# Nanobody mutations against a Chloroflexota pyridoxamine 5'-phosphate oxidase family protein

The site on this pyridoxamine 5'-phosphate oxidase family protein from Chloroflexota poses a problem of mixed chemistry. Aromatic and aliphatic side chains lie close to charges of both signs, so a binder has to cover nonpolar surface while finding partners for the polar groups it buries. All structures and binding outcomes here come from prediction, and none is measured.

Target, possibly a single domain of the protein: MAKMSVEQREAFLATVRLGLLTMLREDGGPTAVPVWFEWDGTAVRVFTGAESLKVKRLQRDPRISLLVVNNVGEPEGWVAFDGSVTIKTEGAIELAERLAERYWDMADPNYEAVLDSWRHGAANLRVLELVPEVIRTG

Starting nanobody: EVQLVESGGGLVQAGGSLRLFCAASGFTSRLYEIAWLRQAPGKRREWVALITPLGTTVYADSVKDRFTISRDNAKNTVSLQMNSLKPEDTAIYFCARLDDGPDILWGQGTQVTVSS

The predicted pose of the binder on its target:
């Protein structure tokens, strides 16, 4: 597998893709869940609820790997971000709005109702922010 | 089979009360944010109430002080107590397991009709 150039990586990440967020369970075993994410060229951001299992796990052990792979039917490729997350409150609802716009068809009124619930619960949202220690590609 | 099933809907007179139930199967509902939403004929779906894993509750302004969301962890259910019902509360009511992104689970809905 050939490594991506920086230009290839940025183009790959510009397409809307799910991220596979891998965390450590209390017993040390891995667990992974699909997430929406934003990459701004420097940091990866994911939003979640303050009482989520993600926050509980990452408060105990902030180490993650976030893997992004090609969609089915695309040329094969992947990007992985490794490092430790910082959990922030600031900017969480704004991030949720940007991610909803990116990943959902906002003309669908069911999605607007969910987004409105996040706005009313904004104090309960968190940003998981990763400045990657390592970026791997293949 | 991961699912949510609503029950408790029906016909009620204005000013009356009704209690809806959301039964979860295939997962532990206590670990998730659970919401009630509703959709009236010809209108967009709107959220009504939510309850967090630690029991924090949030309500839409239109139902505040009339509706109460609660959780019964032993029965793996979330309920919505609806008091002082108005004709404008007529809707199909859905429960949902909200995730922070791609993993939203919807129930099939239960009809509430409030007659004047």
């Amino acid at each position: 597998m050939a490594k991506m150039s920086v230009e290839q990586r940025e183009a790959f990440l510009a397409t809307v893709r799910l991220g596979l967020l891998t965390m450590l369970r209390e017993d040390g075993g891995p667990t992974a869940v699909p997430v929406w994410f934003e990459w701004d060229g420097t940091a990866v951001r994911v939003f979640t609820g303050a009482e989520s299992l993600k926050v509980k796990r990452l408060q105990r052990d902030p180490r993650i790997s976030l893997l992004v792979v090609n969609n089915v039917g695309e040329p094969e490729g992947w990007v992985a971000f490794d490092g430790s997350v910082t959990i922030k409150t600031e900017g969480a609802i704004e991030l949720a709005e940007r991610l909803a716009e990116r990943y959902w068809d906002m003309a669908d009124p069911n999605y607007e109702a969910v987004l409105d619930s996040w706005r009313h619960g904004a104090a309960n949202l968190r940003v998981l922010e990763l400045v990657p220690e390592v970026i791997r590609t293949g | 089979e991961v699912q949510l099933v609503e029950s408790g809907g029906g016909l009620v007179q204005a000013g009356g009360s009704l209690r809806l139930f959301c039964a979860a199967s295939g997962f532990t509902s206590r670990l998730y944010e659970i919401a009630w939403l509703r959709q009236a004929p010809g209108k967009r779906r709107e959220w009504v109430a939510l309850i967090t894993p630690l029991g924090t509750t949030v309500y839409a302004d239109s139902v505040k002080d009339r509706f109460t969301i609660s959780r019964d962890n032993a029965k793996n259910t979330v309920s919505l107590q609806m008091n002082s019902l108005k004709p404008e509360d007529t809707a199909i009511y859905f429960c949902a397991r909200l995730d922070d992104g791609p993993d939203i689970l919807w129930g099939q809905g239960t009809q509430v009709t409030v007659s004047s």

Numbering runs sequentially along each chain, with no antibody scheme. At the start, the binder's CDR3 lies across the target's strands and reaches target K54, while CDR2 meets target E51. Binder framework residues rest along the target helix that carries A113 and H120. Every mutation is in the binder, and each variant is built on the incumbent, the best design so far.

1. According to the prediction, the P102F variant binds about as well as the incumbent. The CDR3 proline rests against target L18, P34, V35 and W36, whereas phenylalanine keeps only L18 and P34. The ring suits a nonpolar patch chemically, but its extra size buys no extra coverage. P102 stays.

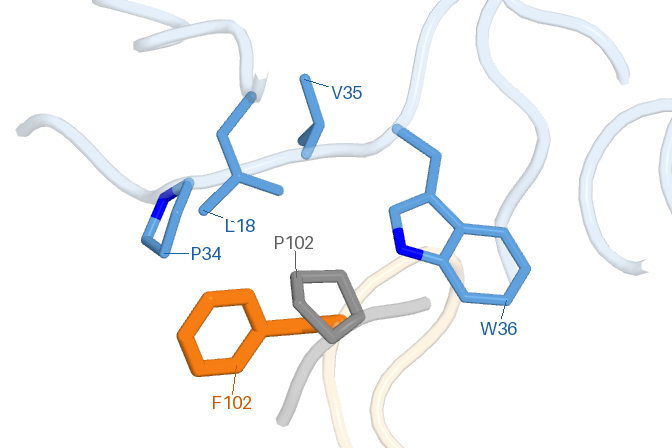
P102F beside target L18, P34, V35 and W36, with the old side chain gray, the new one orange and target residues blue. In every panel, a dashed line is a polar contact in that particular model; the discussion ignores those that don't recur across predictions.

2. L54F+G101E impairs predicted binding. In CDR2, phenylalanine repeats leucine's contact and backbone hydrogen bond with target E51. In CDR3, G101 lightly brushes target W36, F47, W104 and W118, while glutamate grazes V33, P34 and K54 instead. Binder D100 gains contact with target K54, but E101 forms no salt bridge. A charged side chain may fit poorly where glycine sat among aromatics, though the two mutations are not separated. Both are dropped.

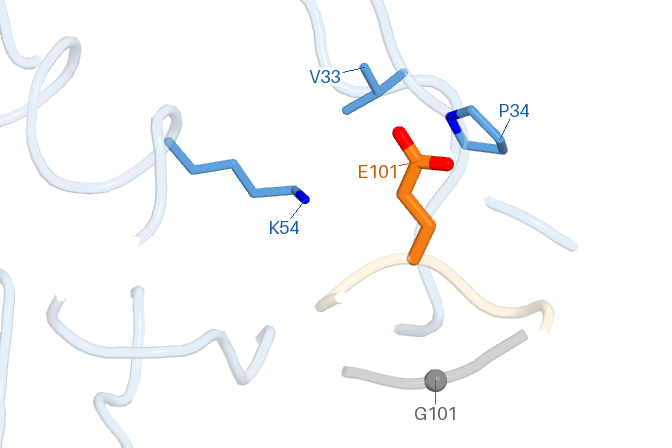
G101E near target V33, P34 and K54, with the old binder laid onto the new pose.

3. For P53K+G101Y, the computed result is a loss of binding relative to the incumbent. Lysine in CDR2 trades proline's close contact with target E51 for a backbone hydrogen bond, without pairing charges. Binder E33 also ends up near E51, acid against acid. Y101 leans on target P34 and binder I104 picks up target Y111, but binder P102 loses P34 and V35. The tyrosine may be crowding out its neighbor. Neither mutation is kept.

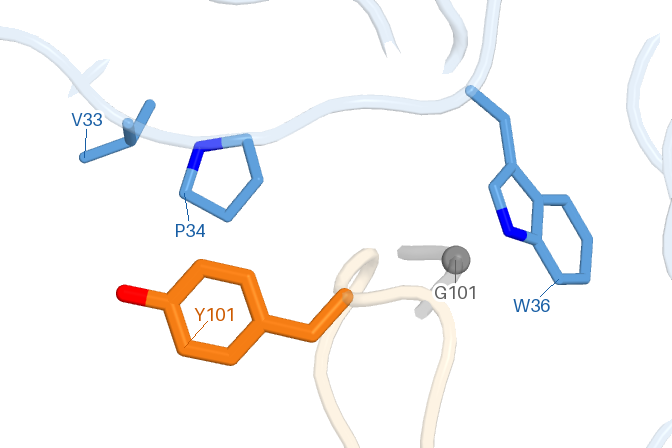
G101Y with target V33, P34 and W36.

4. For G101F+I104D, we'd expect weaker binding than the incumbent's. The pose changes, and F101 lies on target L18, P34, V35 and W36, the patch previously held by binder P102. Aspartate at CDR3 position 104 finds no steady partner, whereas isoleucine contacts target W104 and V114. Added bulk at 101 and a charge in place of a hydrophobic contact are both plausible costs. The incumbent stands.

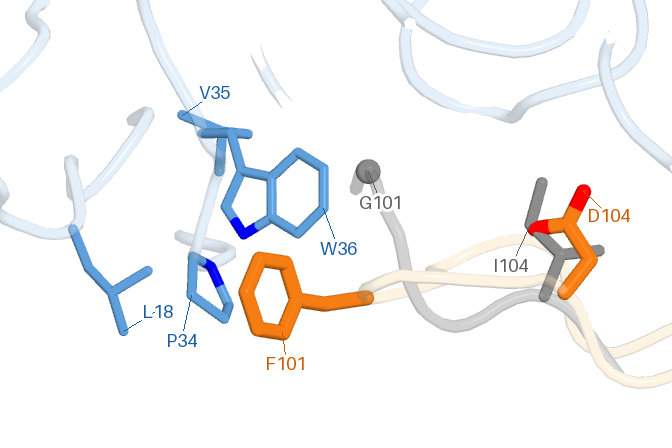
G101F+I104D and target L18, P34, V35 and W36, with the old binder laid onto the new pose.

5. The prediction has D100S binding better than the incumbent. The CDR3 aspartate makes a salt bridge with target K54 and a hydrogen bond to T48. Serine instead hydrogen bonds to K54 and the backbone of F47, and keeps contact with F47 and T48. A small hydroxyl can apparently satisfy this polar spot in the present loop without a formal charge. D100S enters the incumbent.

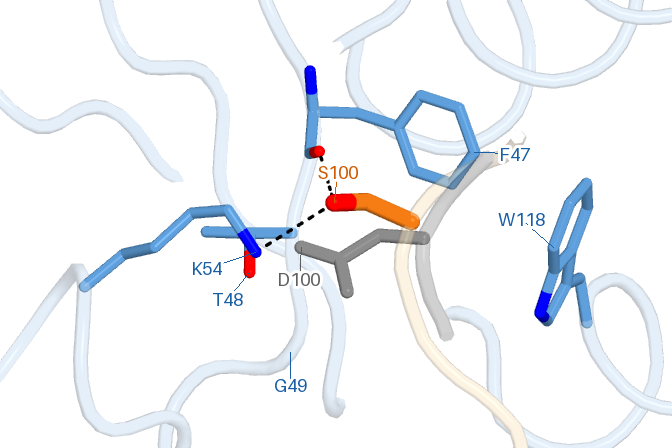
D100S among target F47, T48, G49, K54 and W118.

6. T52A+V58I improves modelled binding. Both positions are in CDR2. Alanine gives up threonine's hydrogen bond to target E51 but stays against it, and binder T56 now supplies such a bond. The longer isoleucine settles against target H120, which valine only grazes in the incumbent. Binder S100 also gains a hydrogen bond to target T48. The credit cannot be divided, and both mutations carry forward.

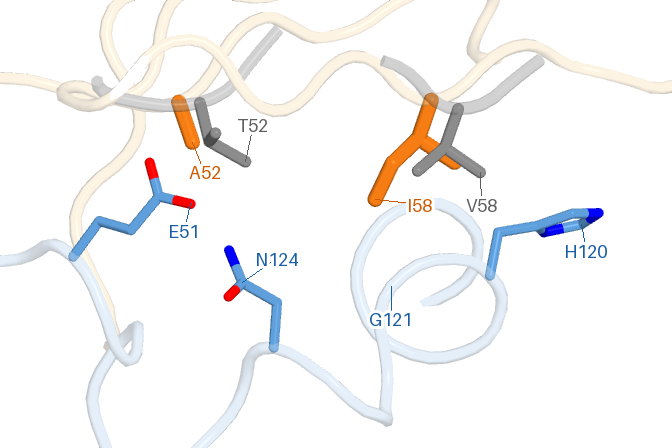
T52A+V58I with target E51, H120, G121 and N124.

7. For I104V, the computed result is parity with the incumbent. Valine contacts target W104 and V114 just as isoleucine does, so a branched hydrophobe one carbon shorter seems sufficient. I104 stays.

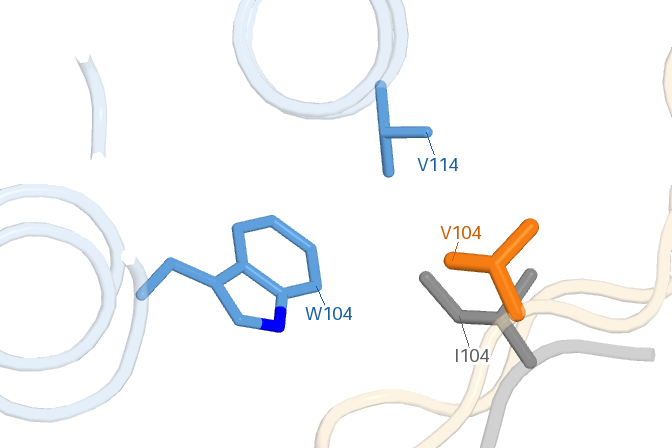
I104V beside target W104 and V114.

8. For L98Y+P102V, we'd expect stronger binding than the incumbent's. Tyrosine in CDR3 keeps leucine's contact with target V114 and adds a hydrogen bond to S117, matching a helix face that is partly nonpolar and partly polar. Valine holds target P34, V35 and W36 but loses L18, and binder S100 slips off target T48. The new hydrogen bond is a reasonable explanation, although it is not isolated. Both mutations are kept.

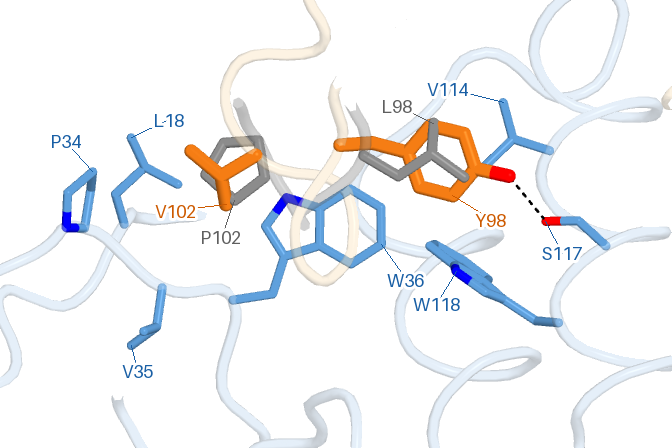
L98Y+P102V with target L18, P34, V35, W36, V114, S117 and W118.

9. According to the prediction, the S100D reversion binds much like the incumbent. Serine and aspartate both rest against target F47 here, and no salt bridge with target K54 appears. Serine's earlier advantage therefore seems to depend on the surrounding residues. S100 stays.

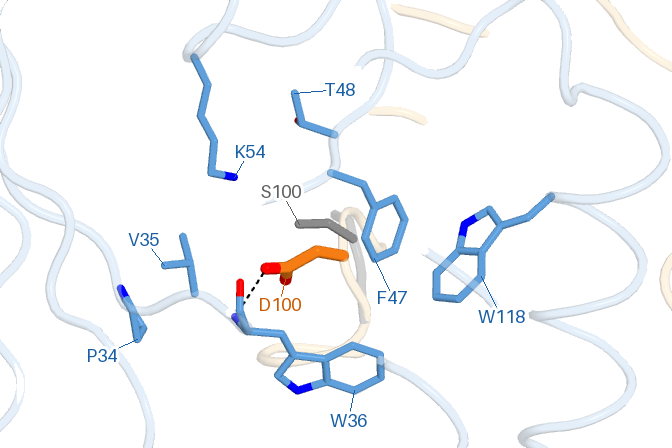
S100D with target P34, V35, W36, F47, T48, K54 and W118.

10. P53I+Y98F weakens predicted binding. Phenylalanine keeps target V114 but lacks the hydroxyl that bonds to S117. Isoleucine retains proline's contact with target E51, adds a backbone hydrogen bond to it and reaches S52, while binder A52 loses its hold on E51. The missing hydroxyl could be the cost, as could losing proline's restraint on CDR2. Both are dropped.

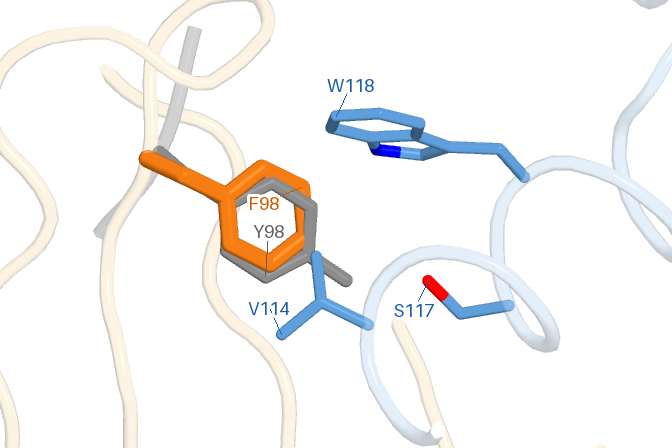
Y98F beside target V114, S117 and W118.

11. For S29I+L31D+S100D, the computed result is a gain in binding over the incumbent. CDR1 position 29 has no steady target contact as either serine or isoleucine. Nearby, D31 sits against target L53, which leucine only brushes. Where S100 simply rests on target F47, D100 forms a salt bridge with K54 and hydrogen bonds to T48 and the backbone of G49. Binder G101 gains a backbone hydrogen bond to target W104. Since S100D alone is neutral in variant 9, the CDR1 mutations presumably contribute, perhaps by helping CDR3 settle. All three carry forward.

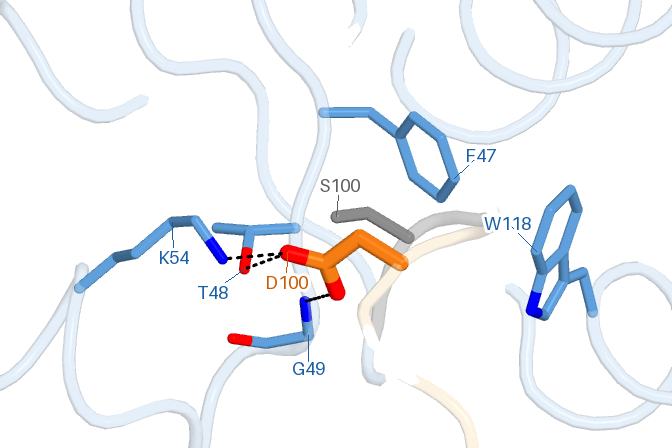
S100D among target F47, T48, G49, K54 and W118.

12. For I58L+Y98F, we'd expect binding to fall below the incumbent's. Leucine leaves target H120 and only skims G121 and N124, suggesting that branching matters at 58 as well as size. F98 keeps target V114 but loses both the contact and the hydrogen bond with S117. Binder W106 also loses target N110. Y98F again accompanies a loss, though again with a second mutation. Neither is kept.

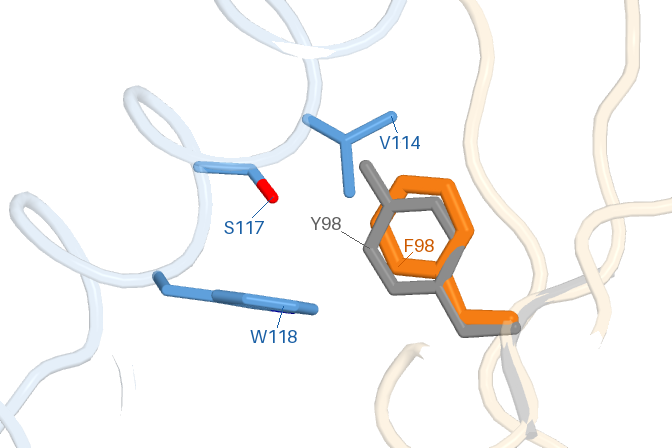
Y98F with target V114, S117 and W118.

13. The prediction has Y98R+G101D binding far worse than the incumbent. Arginine still hydrogen bonds to target S117 and reaches W118, but abandons V114. Aspartate loses glycine's backbone hydrogen bond to target W104 and merely grazes V35 and W36. Binder G55 loses its backbone bond to target E51. Two new charges in largely nonpolar surroundings may explain the drop, which a bond to S117 does not prevent. The incumbent stands.

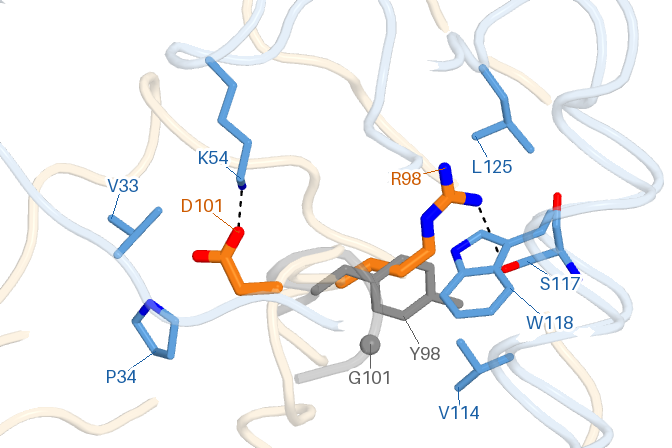
Y98R+G101D with target V33, P34, K54, V114, S117, W118 and L125.

14. V102L leaves modelled binding about where it is. Valine in the incumbent touches target L18, P34, V35 and W36, and leucine keeps all but L18. Binder W106 loses target N110. As with phenylalanine in variant 1, the patch seems to accept a larger hydrophobe without rewarding it. V102 stays.

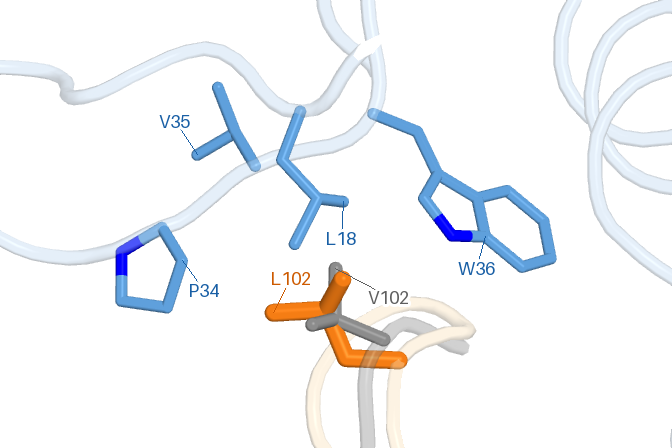
V102L beside target L18, P34, V35 and W36.

15. For P53K+L54Q, the computed result is a large loss of binding relative to the incumbent. Both new residues contact target E51 and hydrogen bond to it through the backbone, but the lysine again makes no salt bridge. The damage shows in other binder residues: A52 and G55 lose their interactions with E51, and D31 leaves target L53. Two flexible polar side chains may unsettle the CDR2 turn. Both are dropped.

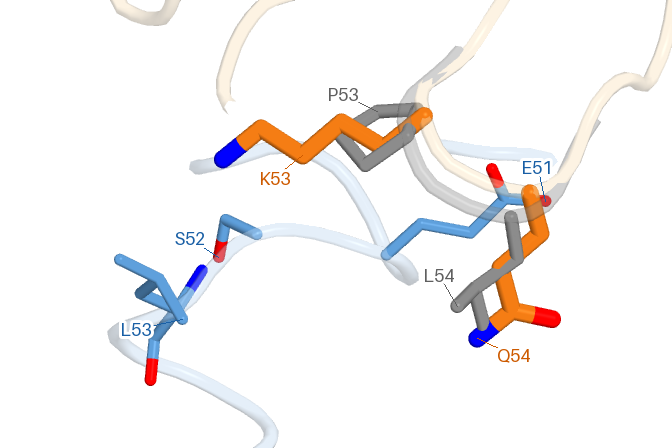
P53K+L54Q near target E51, S52 and L53.

16. For G101T, we'd expect weaker binding than the incumbent's. Threonine contacts target F47 and makes a backbone hydrogen bond to W36, but gives up glycine's bond to W104. This variant isolates position 101, and even a small, uncharged side chain costs something. Glycine probably permits a close approach or a backbone shape that the other residues tried cannot match. G101 stays.

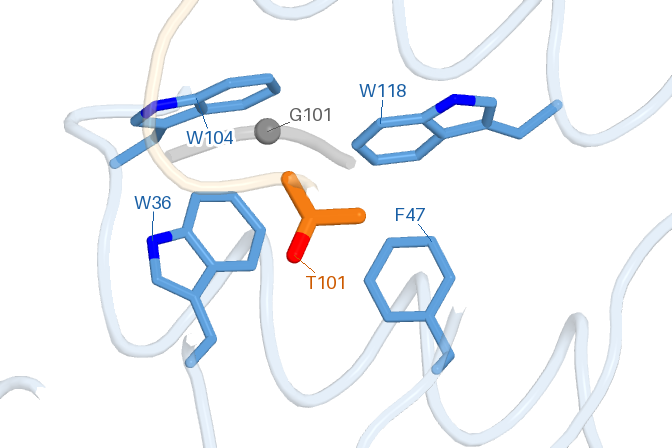
G101T among target W36, F47, W104 and W118.

The best design overall is variant 11, which carries S29I+L31D+T52A+V58I+L98Y+P102V, with position 100 back at its original aspartate. Its predicted binding is far better than the starting nanobody's, and its interface is modelled with confidence.

Final nanobody: EVQLVESGGGLVQAGGSLRLFCAASGFTIRDYEIAWLRQAPGKRREWVALIAPLGTTIYADSVKDRFTISRDNAKNTVSLQMNSLKPEDTAIYFCARYDDGVDILWGQGTQVTVSS

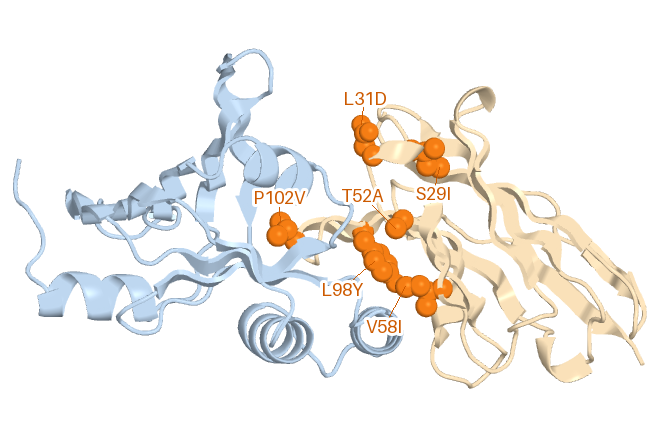
The whole final complex, with the target pale blue, the binder pale orange and side chains that differ from the start as orange spheres.

For this target, the predictions favor a closely fitted CDR3. Tyrosine at binder position 98 covers target V114 while bonding to S117. Binder D99 and D100 pair with target K54, although serine can serve at 100 depending on context. Glycine at 101 lets the backbone reach target W104. A compact hydrophobe at 102 suffices for the target's L18, P34, V35 and W36 patch, and isoleucine or valine at 104 covers target W104 and V114.

In CDR2, the favored arrangement retains P53 and L54, surrounds target E51 with backbone bonds and the T56 hydroxyl, and sets I58 against target H120. A52, I29 and D31 arrive only in combinations, so their individual worth is uncertain. Binder framework residues L37, R44, R45, W47 and W106 line the target helix but are untested.

The clearest thing to avoid is a side chain at binder position 101. Variants that replace P53, L54 or Y98, put leucine at 58 or put an acid at 104 also have weaker predicted binding, though always alongside another mutation. Extra bulk at 102 brings no predicted benefit.